Designing a minibinder for a cyanovirin-N domain-containing protein

The target is a cyanovirin-N domain-containing protein from Agaricomycetes.

Target sequence: MYTTQILSALFIIIPLFTTPGVHASGDFSATCSGYFVRDNHFLQANCGDGVGGFRDSTLDLNNCIGRSGNNLVCARNGGYAGSCSGCGIRTGAFMTCGCSGVALIADLDDCVANLGGNLACAV

Starting binder: DDEENQREKLYKLAKYLAKKASENGDEELAEMVTEVLQAIYDNPDYKNYSDLLEILIKIEEALEEDSQ

Predicted starting complex, target first:
Amino acid sequence: MYTTQILSALFIIIPLFTTPGVHASGDFSATCSGYFVRDNHFLQANCGDGVGGFRDSTLDLNNCIGRSGNNLVCARNGGYAGSCSGCGIRTGAFMTCGCSGVALIADLDDCVANLGGNLACAV
Amino acid sequence: DDEENQREKLYKLAKYLAKKASENGDEELAEMVTEVLQAIYDNPDYKNYSDLLEILIKIEEALEEDSQ
């Protein structure tokens, strides 16, 4: 029973292109590619510079992410890797870590932006 | 800053994996992800999101192996 839901999908599409979902807190993955985490806390990516060029950039995610209880949060100089390990990128821009025996997930698009080809913390 | 934040991120990851599995034509893995999504919805008091995340991680690894 899905006859009326086609119309609902059109309404959802229209509101989503206005900006709220695109601008979130950083959305680096919209303009960066080949990104990965190395050494538990360094995000490395090839990022568009906004004028047709690309740059390789590296960002220490300890500057952008912290652990608050059983959650990974965007936090300036949060230092999550002090209590988390085994961190790596999953499908999309998600990062998963093992933190004191608990598997936690962060959405890096909440915490990281591409500023003219350079990765930066979005706070 | 609470279990809702982890639940929301887990939900987003699961939706992404379901889309990827469907695009690959992997109906079995798409169904497994759907079962995780249903478990999240049917159990609002469920607090062991780490176990569900580990399941999603295994599904994602299977999808990457199939796409090679």

All structures and outcomes here are computed rather than measured, and real binding may differ.

Suppose the starting binder, our baseline, acquires p.Glu54Tyr + p.Glu60Arg in helix 3. Which way would binding move?

Result: Downward, most likely. Glu54 only grazes target Ala103, while Glu60 forms a salt bridge with target Arg90. The variant cannot be placed reliably, but an arginine facing Arg90 may be repelled.

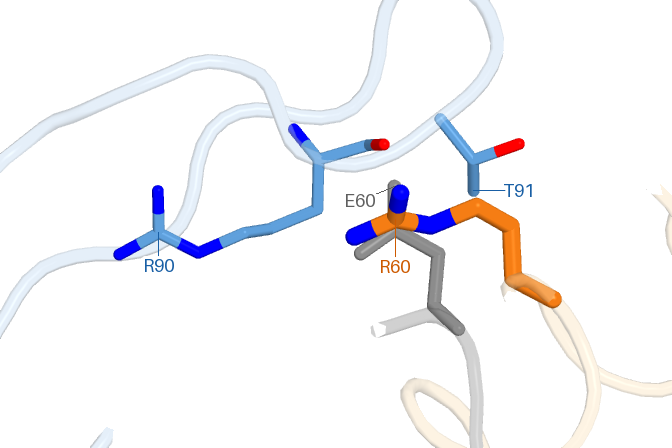
p.Glu60Arg near target Arg90 and Thr91, with the old side chain gray, the new one orange and target residues blue. Throughout, dashed lines are the polar contacts of just the one model drawn; the description keeps to bonds found in a majority of the models.

Which direction does binding move with p.Lys12Val + p.Ser50Asn?

Result: Sharply downward, by prediction. Lys12 in helix 1 rests against target Phe94, and Ser50 in helix 3 hydrogen-bonds to the backbone of target Ala103. No dependable pose emerges; valine may be too short, or asparagine too bulky.

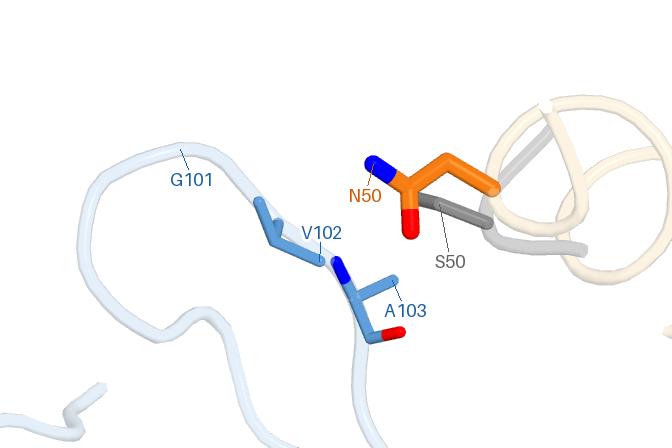
p.Ser50Asn near target Val102 and Ala103.

Is p.Gln6Asn + p.Lys12Glu, both in helix 1, likely to strengthen binding?

Result: No, it probably weakens it. Gln6 hydrogen-bonds to target Asn71 and the backbone of target Ile105. The new pose is uncertain, but shorter asparagine might not span those partners, and the charge reversal at 12 could contribute.

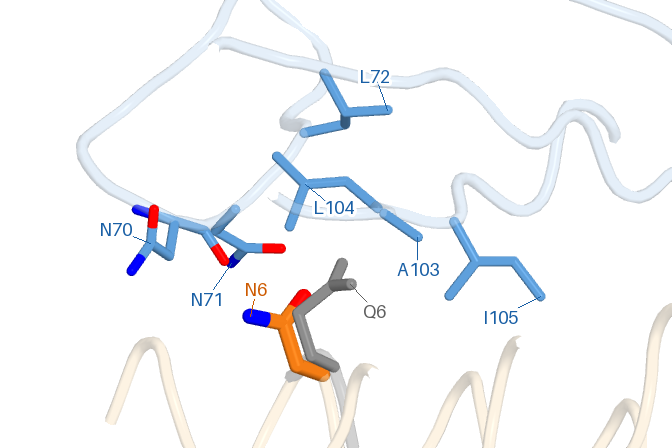
p.Gln6Asn overlaid on the baseline pose, near target Asn71 and Ile105.

Quick check on p.Lys9Met in helix 1: gain, loss, or wash?

Result: A predicted wash, so the baseline stands. Lys9 hydrogen-bonds to the backbone of target Leu72 and touches target Ile105. Methionine gives up that bond but lies against target Ile105, Ala106 and Asp107, perhaps compensating through packing.

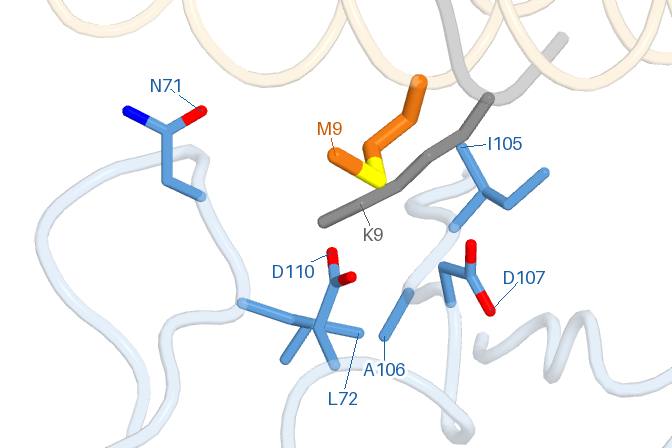
p.Lys9Met near target Leu72, Ile105, Ala106 and Asp107.

Would p.Gln6Glu + p.Glu64Asp hurt how this binder sticks?

Result: Yes, it is predicted to hurt, and the pose becomes unclear. Glu64 in helix 3 has no lasting target contact, so suspicion falls on position 6. Unlike glutamine, charged glutamate cannot donate a side-chain hydrogen bond, which may matter beside target Asn71 and Ile105.

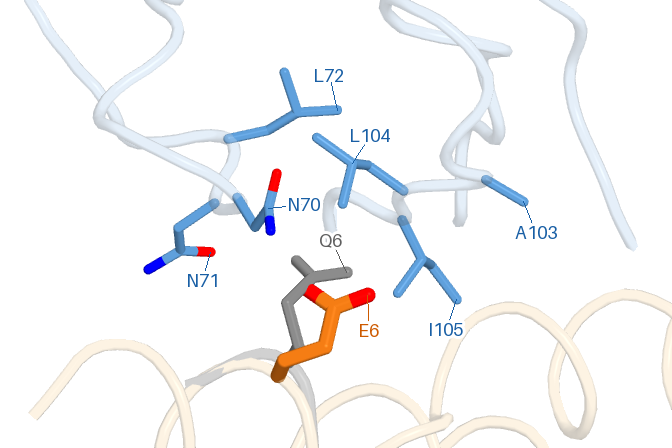
p.Gln6Glu overlaid on the baseline pose, near target Asn71 and Ile105.

If the p.Leu53Glu + p.Glu61Asp variant were made, would it lose grip?

Result: Yes, its grip is expected to loosen. In helix 3, Leu53 nestles against target Thr96, Ala103, Leu104 and Ile105, while Glu61 pairs with target Arg90. Without a trustworthy pose, the likeliest explanation is a charge intruding on a largely hydrophobic patch.

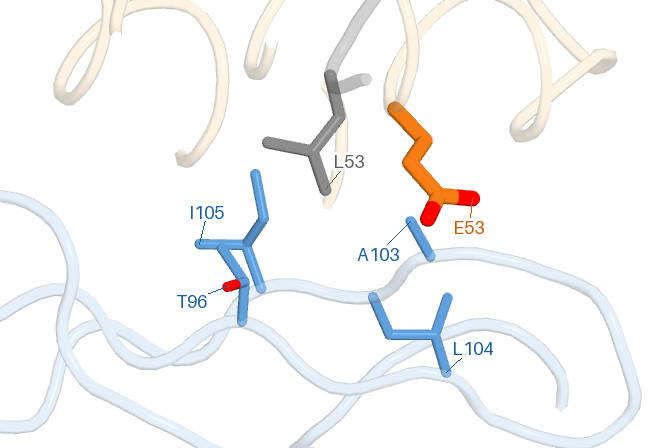
p.Leu53Glu near target Thr96, Ala103, Leu104 and Ile105.

Suppose the baseline acquires p.Glu54Gln + p.Glu60Pro. Which way would binding move?

Result: Probably nowhere, and neither edit is kept. Gln54 still skims target Ala103. Proline, usually awkward in a helix, loses the salt bridge to target Arg90, while Lys12 gains one with target Asp110. The Glu60 bridge therefore seems replaceable.

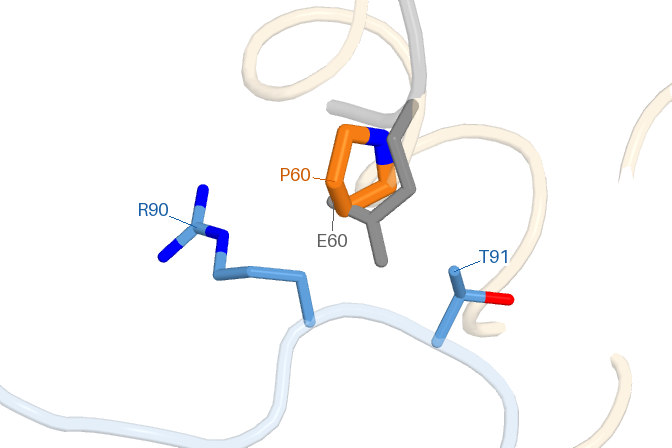
p.Glu60Pro near target Arg90 and Thr91.

Which direction does binding move with p.Tyr16Thr + p.Ile57Glu?

Result: Steeply downward in the prediction. Tyr16 in helix 1 covers target Thr91 and Gly92; Ile57 in helix 3 leans on target Arg90 and Thr96. The variant has no reliable placement. Losing isoleucine's nonpolar packing may be costly, though the edits are not separated.

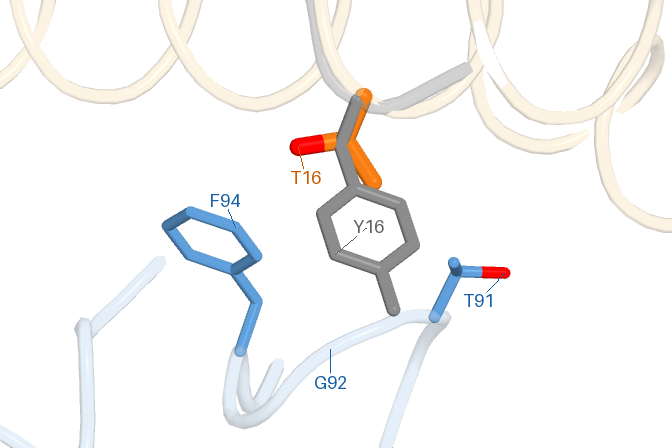
p.Tyr16Thr overlaid on the baseline pose, near target Thr91 and Gly92.

Is p.Glu61Asp + p.Asp66Arg, both in helix 3, likely to strengthen binding?

Result: Yes, likely, and this candidate becomes the baseline. Shorter Asp61 keeps the salt bridge to target Arg90, and position 66 stays off the interface. Glu60 now also presses against Arg90, and Lys9 against target Phe94. Neither edit can be credited alone, but tolerance of Asp61 points to Glu53 in the earlier loss.

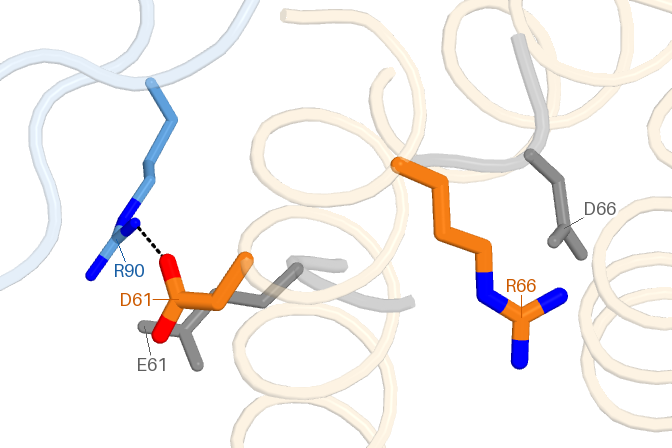
p.Glu61Asp + p.Asp66Arg, shown with target Arg90.

Quick check on p.Asp2Gln + p.Asp42Trp: gain, loss, or wash?

Result: A predicted loss. Asp2 in helix 1 touches target Asn71 and hydrogen-bonds to the backbone of target Asn70. Gln2 instead makes a backbone hydrogen bond with Asn71, and Gln6 loses its bond there, possibly loosening this end. Position 42 in helix 2 has no stable target contact either way.

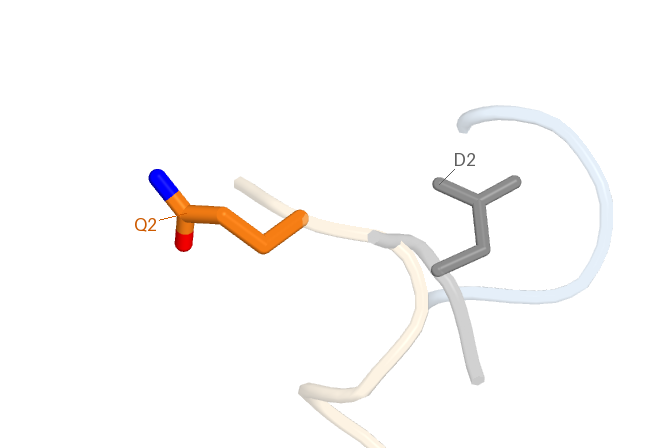
p.Asp2Gln, with the old binder overlaid on the new pose and no target residue close enough to draw.

Would p.Pro44Ser + p.Leu53Met hurt how this binder sticks?

Result: Yes, it is predicted to hurt, leaving the pose unresolved. Flexible methionine may fit the patch around target Ile105 less snugly than branched leucine. Pro44 sits in a loop off the interface, but replacing it could relax the binder's fold.

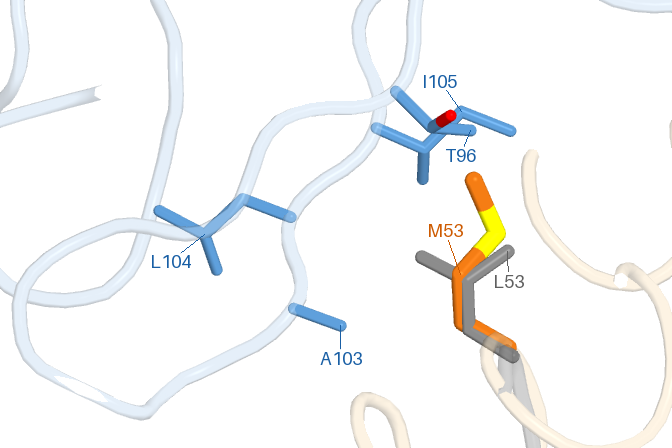
p.Leu53Met overlaid on the baseline pose, near target Thr96, Ala103, Leu104 and Ile105.

If the p.Ile40Met + p.Pro44Glu variant were made, would it lose grip?

Result: Yes, its modelled grip loosens. Neither position, in helix 2 and the following loop, holds the target before or after. Yet the binder shifts, and Gln6 trades target Asn71, Leu104 and Ile105 for the backbone of target Asn70. Any effect is presumably indirect.

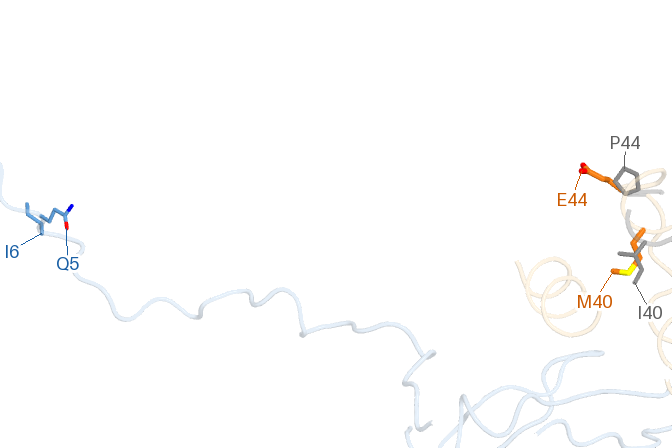
p.Ile40Met + p.Pro44Glu, shown with target Gln5 and Ile6.

Suppose the baseline acquires p.Ser50Asp + p.Leu53Phe. Which way would binding move?

Result: Downward, most likely. Asp50 loses serine's hydrogen bond to the backbone of target Ala103. Phe53 keeps target Thr96 and Ile105 but lets go of Ala103 and Leu104, and the binder repositions. The missing hydroxyl or the larger ring could be responsible.

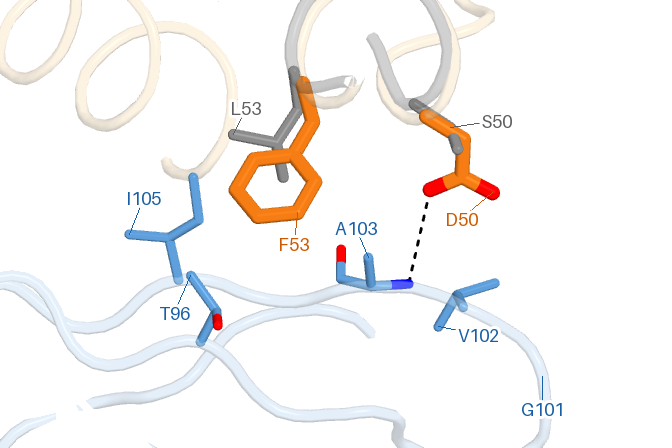
p.Ser50Asp + p.Leu53Phe near target Thr96, Ala103 and Ile105, with the old binder overlaid on the new pose.

Which direction does binding move with p.Glu4Ala + p.Lys20Arg, both in helix 1?

Result: Downward, by prediction. Position 4 stays off the interface. Lys20 only brushes target Thr91, whereas Arg20 lies against it and forms a hydrogen bond. However, the pose moves and Gln6 loses target Asn71, Leu104 and Ile105, which may outweigh the local gain.

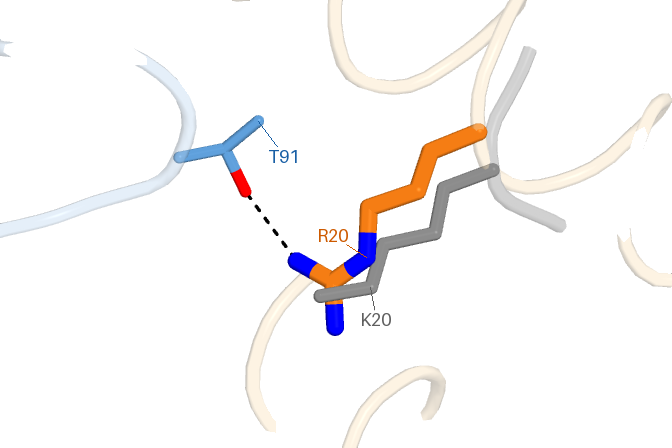
p.Lys20Arg beside target Thr91.

Is p.Leu13Phe in helix 1 likely to strengthen binding?

Result: Yes, by a large predicted margin, making this the baseline. Leucine contacts target Phe94 and Ile105; phenylalanine keeps both and extends to target Arg90 and Thr91, apparently filling this surface better. The binder resettles, with Asp2 and Lys9 hydrogen-bonding to target Asn71 while Gln6 stops doing so.

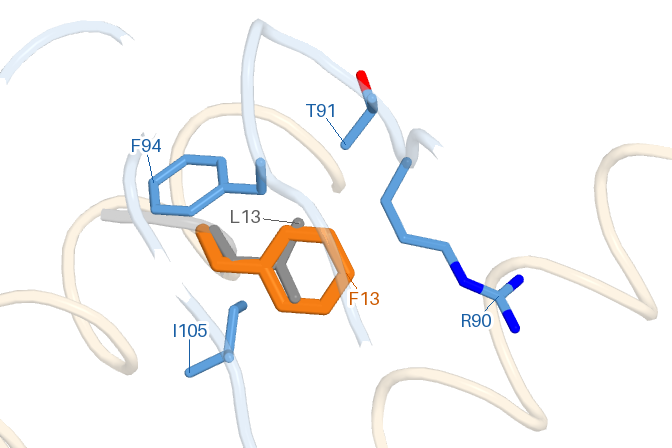
p.Leu13Phe among target Arg90, Thr91, Phe94 and Ile105.

Quick check on p.Gln6Lys + p.Tyr16Ala: gain, loss, or wash?

Result: A predicted gain, and both edits are kept. Lys6 rests on target Asn71, as Gln6 now does in the baseline. Ala16 gives up tyrosine's contact with target Gly92, while Lys20 and Glu60 engage target Thr91. Removing the ring may make room, though neither edit is isolated.

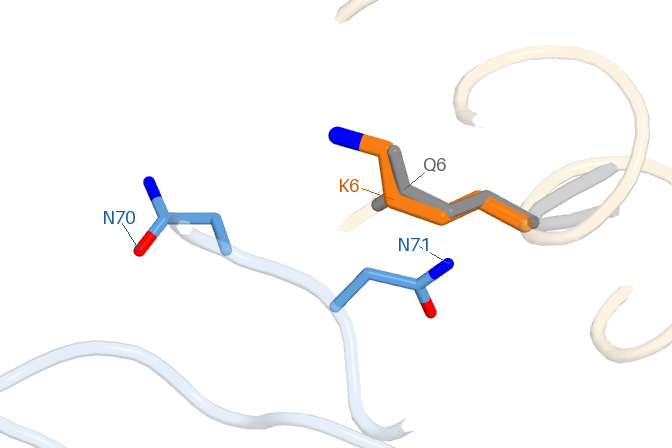
p.Gln6Lys near target Asn70 and Asn71.

The best design carries p.Gln6Lys + p.Leu13Phe + p.Tyr16Ala + p.Glu61Asp + p.Asp66Arg. It is predicted to bind far better than the start, with a confidently modelled interface.

Final binder: DDEENKREKLYKFAKALAKKASENGDEELAEMVTEVLQAIYDNPDYKNYSDLLEILIKIEDALEERSQ

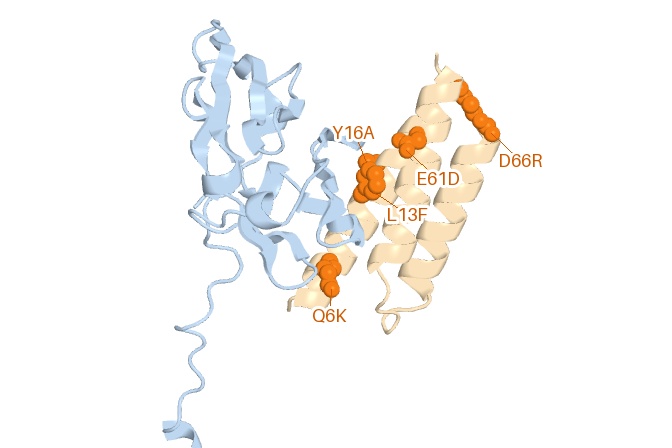
The final complex, with the target pale blue, the binder pale orange and the changed side chains as orange spheres.

The predictions favor a hydrophobic center on binder helices 1 and 3: aromatic Phe13 against target Phe94, Ile105 and Arg90, Leu53 against target Ala103 through Ile105, and Ile57 against target Arg90 and Thr96. Around it, they favor small Ser50 bonding to target Ala103's backbone, acidic residues at 60 and 61 facing target Arg90, and polar residues at 2, 5 and 9 bonding to target Asn71. Lys12 covers target Phe94, and position 16 can be small.

They disfavor charge at 53 or 57, other replacements for Leu53, Ser50 or Lys12, and arginine at 60. Those warnings all come from paired edits, so they are less certain than the case for Phe13.